User: A phenylalanine on a strand of the target sits at the heart of this site. The target is the 17-beta-hydroxysteroid dehydrogenase type 6-like protein of Python bivittatus.

Target sequence: MWLYLAALVGLYLLRRWYRERDTVENLTGKYAFITGCDTGFGNQLARQLDARGLRVLAACLTPEGAEQLEKVTSNRLKTTLLDVTSTESVAAATEWVKTCVGDK

Starting minibinder: EFRDIVRDIIFEIGDLAEGERRAERRLRRAGGRGASRSFRRRLRVALTIARRIKEDSDDDEDLFVVIPFPEDEDGEPAAAEA

Here is the predicted structure of the unmutated complex.
Amino acid sequence: MWLYLAALVGLYLLRRWYRERDTVENLTGKYAFITGCDTGFGNQLARQLDARGLRVLAACLTPEGAEQLEKVTSNRLKTTLLDVTSTESVAAATEWVKTCVGDK
Amino acid sequence: EFRDIVRDIIFEIGDLAEGERRAERRLRRAGGRGASRSFRRRLRVALTIARRIKEDSDDDEDLFVVIPFPEDEDGEPAAAEA
Repeated sequence: MWLYLAALVGLYLLRRWYRERDTVENLTGKYAFITGCDTGFGNQLARQLDARGLRVLAACLTPEGAEQLEKVTSNRLKTTLLDVTSTESVAAATEWVKTCVGDK
Repeated sequence: EFRDIVRDIIFEIGDLAEGERRAERRLRRAGGRGASRSFRRRLRVALTIARRIKEDSDDDEDLFVVIPFPEDEDGEPAAAEA
């Protein structure tokens, strides 16, 4: 019984360790698409990830929100307008993200 | 703590199933309030975008998708529909 529990814990820790290494080591040069960047956690997270060197693709609801975020971030960060209730807006944002990621 | 927050709300395109499981666990802990409904809508949209990008990507999937959980204390994110 104890050997079985030890094996399960060991497998869990190994899987967890593997995931943590991939996430931490590969932050620079990666893209992060963030919704809700006008205010709140999204705004703060976009700024913090941009400061860490990630290429942030920030989705904002309003042009004013996008402008404010651009003022306080690097020129690596790009913004787009996204209204999650509009199918056309979602499709446009999807193509925009594909262009940004594919261009590099 | 920042690392924990990042892991709870960020998932890679290459591991969308894991990201979805994390989001669902967070939704269960939040208790299914109105903020959870808004988060669920945003999650669905973000997964749709990520799936379409994954279908067309022939490069390494070096994209994270981030869906911030609502912070509004009245349980209603104002106009956070981005």

How do they fit together?

Expert: These structures and binding outcomes are computed, so experiments might disagree. Binder Asp62, Phe64 and Val66 form backbone hydrogen bonds along the target strand bearing Tyr31, Phe33 and Thr35. The binder's second helix covers target Phe33, Val84, Val90, Thr94 and Val97.

User: The first trial gives the binder proline in place of Ile5 and histidine in place of Arg42. What happens?

Expert: Predicted binding is about the same, so the starting design stays. In the second helix, His42 keeps arginine's contact with target Val84 and hydrogen-bonds to target Thr35, but the binder shifts and its Val66 loses a backbone bond. Loop position 5 has no lasting contact either way.

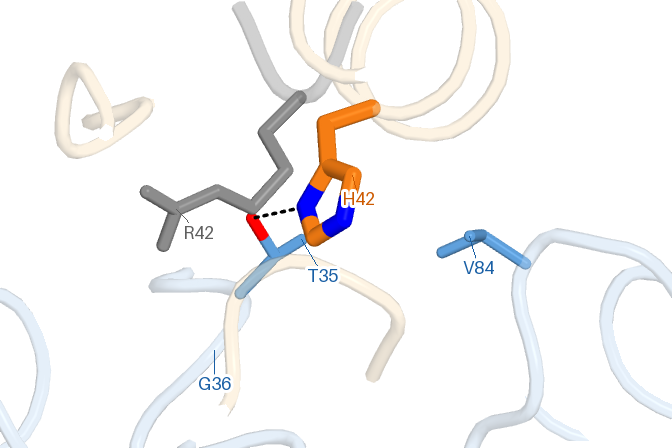
Histidine (orange) in place of Arg42 (gray), with target Thr35, Gly36 and Val84 (blue). Each close-up shows one of several predicted models, with close polar atoms joined by dashes; the text follows the consensus of the predictions, so the two can differ.

User: What about aspartate in place of Arg41, glutamate in place of Asp62 and leucine in place of Ala82?

Expert: Computed binding goes down, and the changes are dropped. Arg41 lay against target Val84 and Thr85, Asp62 formed a salt bridge with target Lys30, and Ala82 bonded to target Gly36. The variant cannot be placed reliably, leaving the cause open.

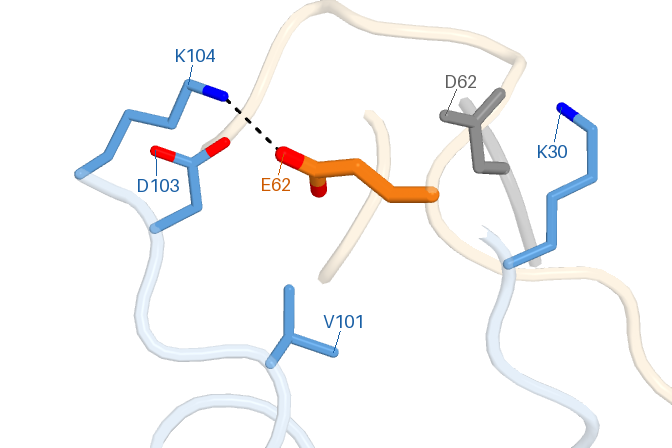
Glutamate in place of Asp62, with target Lys30 and Val101.

User: And proline in place of Ile5, glycine in place of Arg7 and arginine in place of Glu12?

Expert: This comes out ahead in the prediction and becomes the best design so far. Gly7 removes a positive loop charge near target Arg16, strand residue Arg12 now grazes target Glu20, and the binder shifts. Reduced repulsion may help, though no change is isolated.

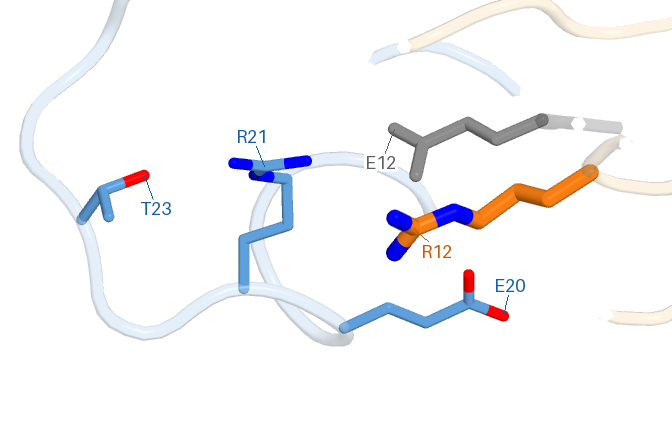
Arginine in place of Glu12, with target Glu20, Arg21 and Thr23.

User: Alanine in place of Val45?

Expert: Computed binding holds level, so valine stays. The smaller helix residue keeps target Val84 but loses target Val90, suggesting that contact is dispensable.

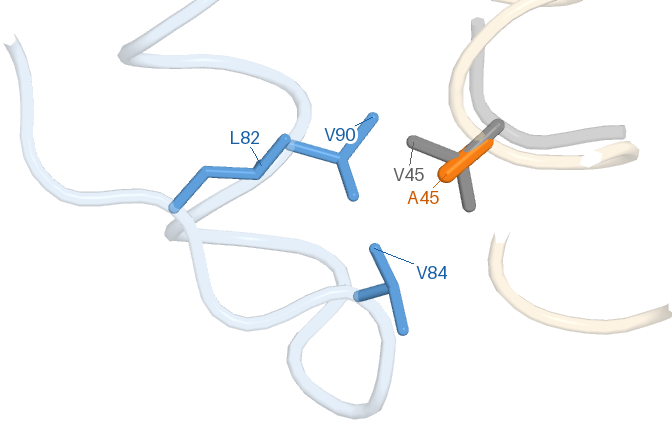
Alanine in place of Val45, with target Leu82, Val84 and Val90.

User: Arginine in place of Glu76?

Expert: The prediction is about even, and glutamate stays. Reversing this loop charge removes a hydrogen bond to target Thr39, apparently at little cost.

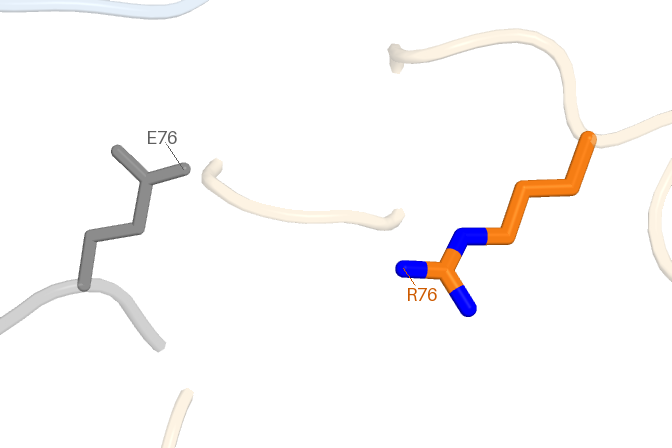
Arginine in place of Glu76, with the old binder overlaid on the new pose.

User: Isoleucine in place of Glu1?

Expert: Predicted binding is similar, so it is not kept. Neither residue at the binder's tip holds onto the target.

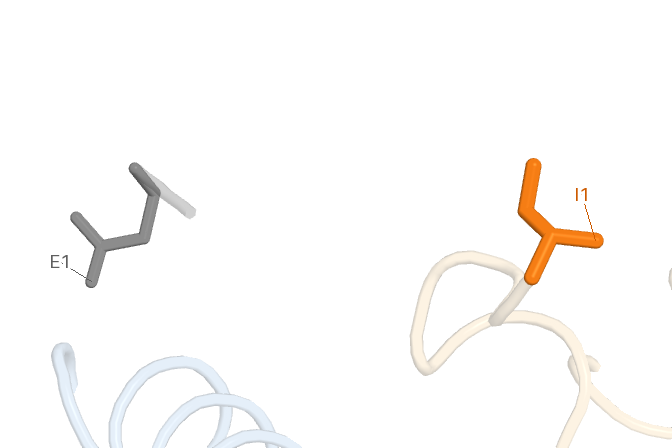
Isoleucine in place of Glu1, with the old binder overlaid on the new pose.

User: How about isoleucine in place of Val66 with arginine in place of Glu76?

Expert: The pair ties in the prediction and is set aside. Ile66 preserves the strand's backbone bonds and additionally reaches target Leu45, while Arg76 again loses target Thr39. The extra bulk brings no evident benefit.

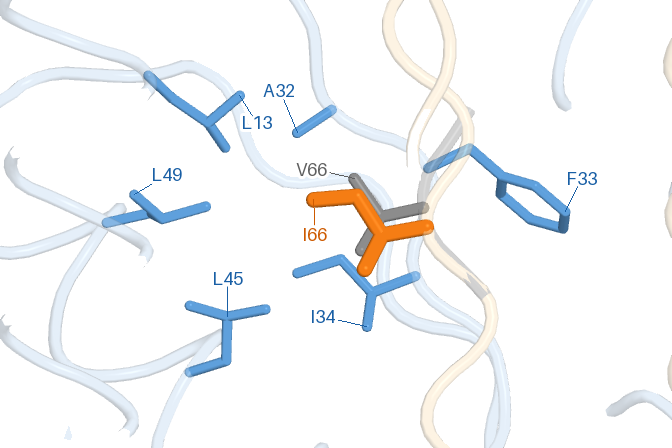
Isoleucine in place of Val66, with target Phe33, Ile34 and Leu45.

User: Tryptophan in place of Arg22, isoleucine in place of Val45 and serine in place of Ala82?

Expert: This is expected to be a far weaker binder and is discarded. Arg22 sat near target Arg16, Val45 against target Val84 and Val90, and Ala82 against target Cys60 and Leu61. Crowding or lost nonpolar contact could matter, but no dependable arrangement emerges to show it.

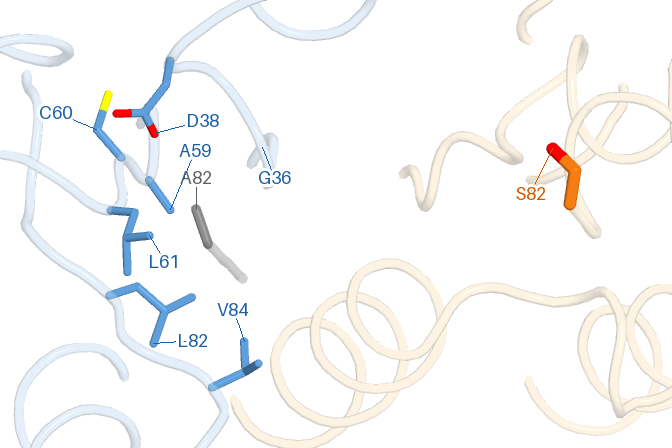
Serine in place of Ala82, overlaid on the earlier pose, with target Cys60 and Leu61.

User: Methionine in place of Ala30?

Expert: Computed binding goes up, making this the best design so far. Neither residue, in the first helix, steadily touches the target. Binder Pro68 gains target Leu45 and binder Glu71 gains target Phe41, so the effect may be indirect.

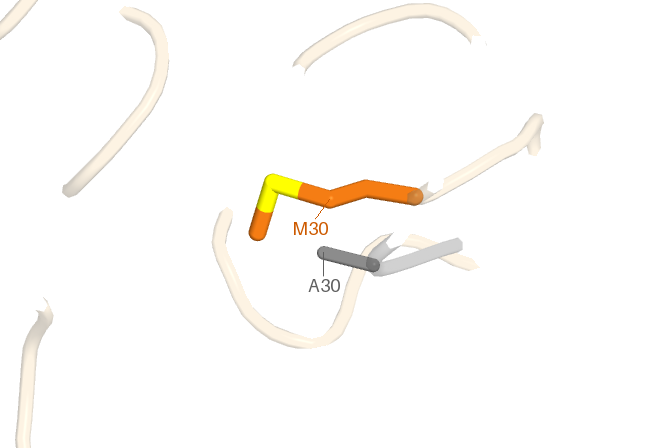
Methionine in place of Ala30, with no target residue nearby.

User: Glutamine in place of Glu61?

Expert: Predicted binding hardly moves, and glutamate stays. The neutral loop residue rests against target Val101, which glutamate only brushed, seemingly adding little.

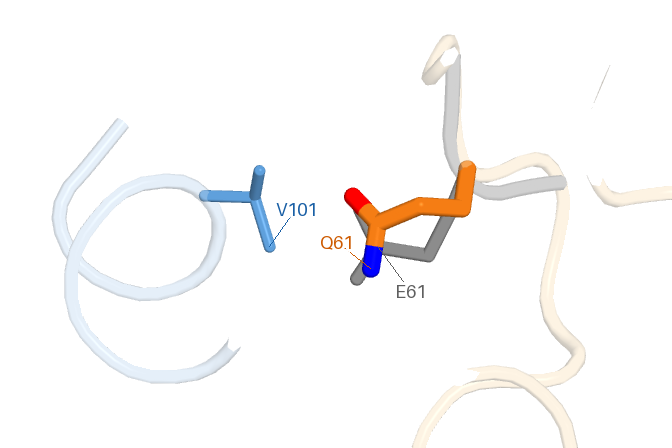
Glutamine in place of Glu61, with target Val101.

User: Aspartate in place of Arg12, glutamate in place of Leu63 and isoleucine in place of Glu81?

Expert: The variant is far less likely to bind, by the model, and is dropped. Arg12 lay near target Arg21, Leu63 against target Tyr31 and Ala32, and Glu81 bonded to target Val84. Putting charge into the nonpolar strand contact is a plausible cause, but the new placement is uncertain and the changes are inseparable.

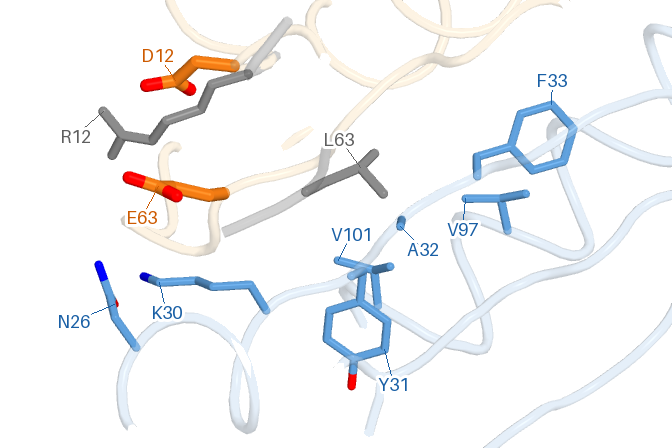
Glutamate in place of Leu63 and aspartate in place of Arg12, with target Tyr31, Ala32 and Phe33.

User: Valine in place of Leu43, alanine in place of Val45 and isoleucine in place of Phe69?

Expert: Predicted binding is stronger, and all three carry forward. Loop residue Ile69 settles against target Phe41, which phenylalanine only skimmed. Ala45 gives up target Val90, binder Thr48 picks it up, and position 43 stays out of contact. Alanine alone was neutral earlier, so the other changes or the combination probably matter.

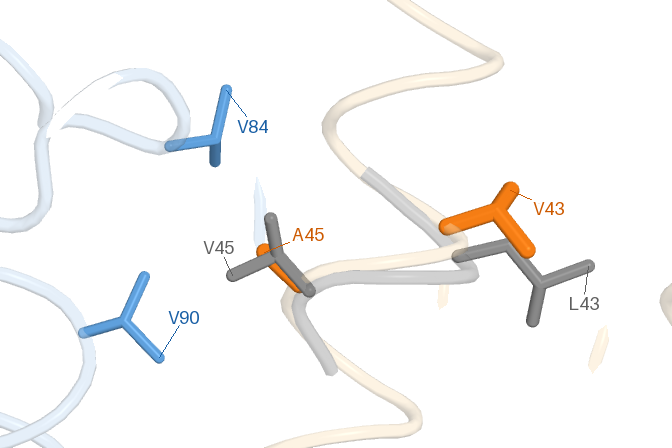
Alanine in place of Val45 and valine in place of Leu43, with target Val84 and Val90.

User: Proline in place of Glu18 and lysine in place of Arg42?

Expert: This comes out far behind in the prediction, so neither is kept. Lys42 retains target Val84 but loses arginine's contacts with target Thr35 and Gly36, including a hydrogen bond. Position 18 makes no steady contact, yet proline could disrupt the first helix. Either change might contribute.

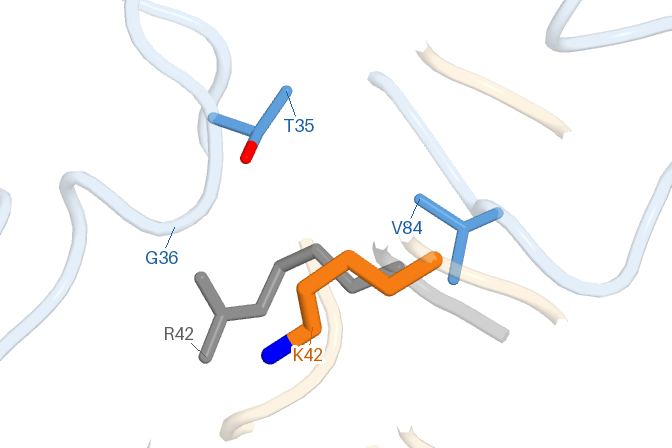
Lysine in place of Arg42, with target Thr35, Gly36 and Val84.

User: Serine in place of Glu1 and arginine in place of Glu76?

Expert: This is expected to be a stronger binder and becomes the best design so far. Neither loop position has a stable target contact before or after, so the contacts do not explain it.

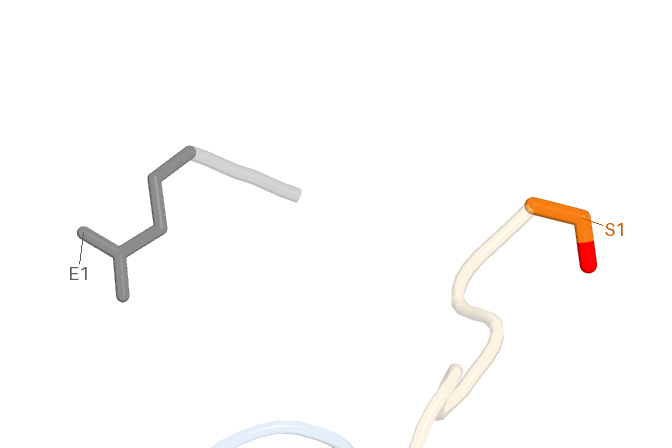
Serine in place of Glu1, with the old binder overlaid on the new pose.

User: Asparagine in place of Asp8 and alanine in place of Val66?

Expert: Computed binding goes up, and both are kept. Ala66 retains the backbone bonds and contact with target Ile34. Loop residue Asn8 brushes target Phe41 as well as Leu45, a nonpolar patch that may prefer an uncharged neighbour. Binder Ser1 also gains a hydrogen bond to target Arg52. Neither change can take sole credit.

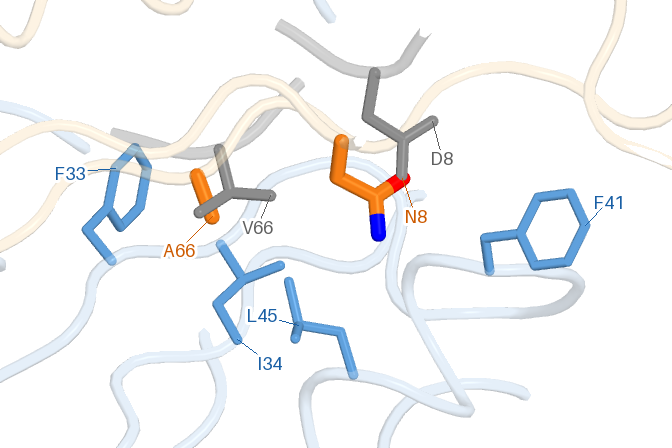
Alanine in place of Val66 and asparagine in place of Asp8, with target Ile34, Phe41 and Leu45.

User: Glutamine in place of Arg41, arginine in place of Glu61 and leucine in place of Ile67?

Expert: Predicted binding is weaker, so these are dropped. Position 41 still grazes target Val84 and Thr85, Arg61 leans more fully on target Val101, and strand residue 67 loses its light touch on target Thr35. Binder Arg42 and Ala66 both lose hydrogen bonds to that threonine, which may explain the decline.

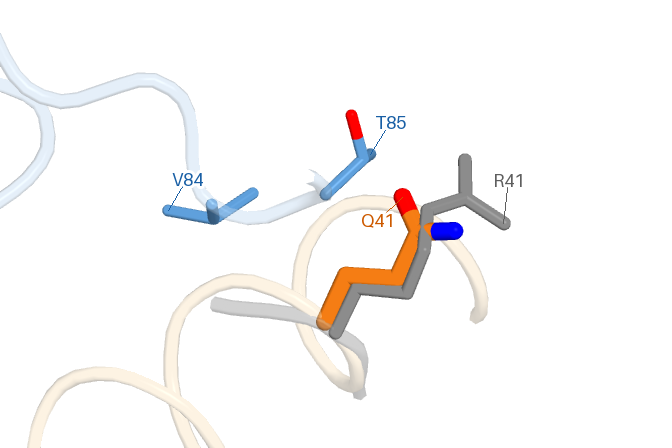
Glutamine in place of Arg41, with target Val84 and Thr85.

User: Proline in place of Ile13 and histidine in place of Arg42?

Expert: Computed binding is essentially unchanged, and neither is adopted. Loop position 13 remains out of contact, while His42 keeps target Val84 but loses the bond to target Thr35.

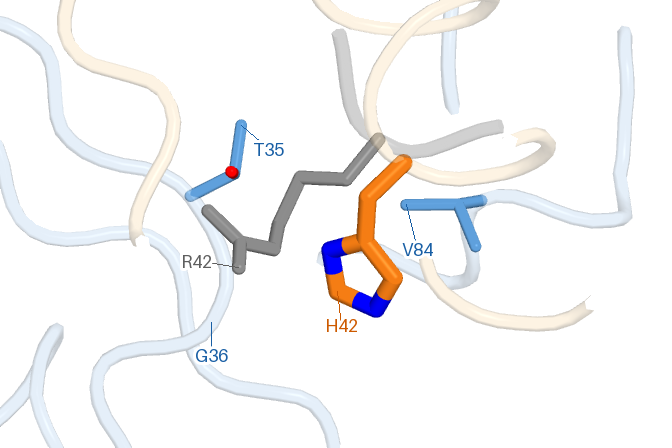
Histidine in place of Arg42, with target Thr35, Gly36 and Val84.

User: Histidine in place of Arg22 and aspartate in place of Arg42?

Expert: The prediction is level, so the best design so far stands. Position 22 has no lasting contact, and Asp42 loses target Thr35 and only skims target Val84. Arginine's hydrogen bond therefore looks optional, which points toward Pro18 in the earlier lysine variant's decline.

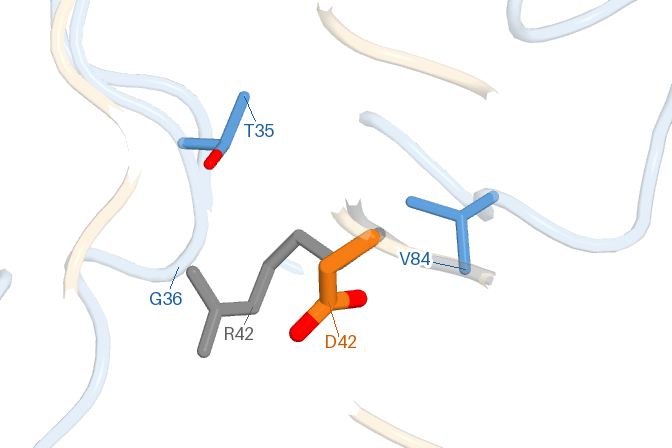
Aspartate in place of Arg42, with target Thr35, Gly36 and Val84.

User: Which design is best overall, and what does this target want?

Expert: The best carries Ser1, Pro5, Gly7, Asn8, Arg12, Met30, Val43, Ala45, Ala66, Ile69 and Arg76. Its predicted binding is far stronger than the starting design's, with a confidently modelled interface.

Final sequence: SFRDPVGNIIFRIGDLAEGERRAERRLRRMGGRGASRSFRRRVRAALTIARRIKEDSDDDEDLFVAIPIPEDEDGRPAAAEA

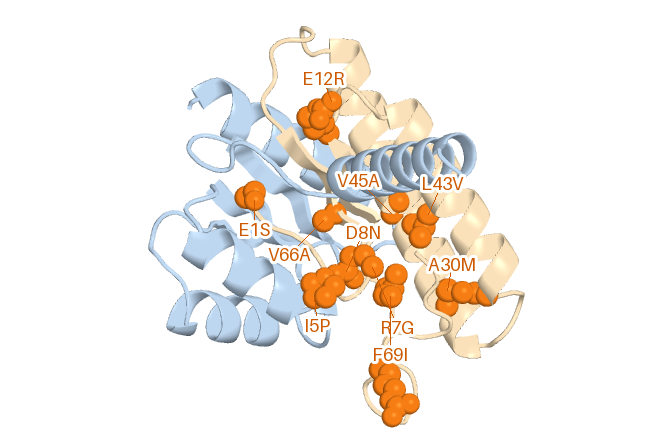
The final complex, with the target pale blue, the binder pale orange and changed side chains as orange spheres.

The predictions favor backbone pairing from binder positions 62 to 66 with target Tyr31, Phe33 and Thr35, with nonpolar Leu63 and Phe64 alongside; alanine suffices at 66. They favor a nonpolar helix face, with Ala45 on target Val84, Ile49 on target Phe33 and Ile53 on target Val97. Binder Phe2, Val6, Ile10 and Pro68 cover the patch around target Phe41 and Leu45, while acidic Asp56 and Asp62 pair with target Lys98 and Lys30. Many of these positions were never varied, so their needs are inferred from contacts.

Binder position 42 tolerates histidine or aspartate. Judging from combined changes, the predictions disfavor charge at 63, proline in the first helix and loosening the strand pairing at target Thr35.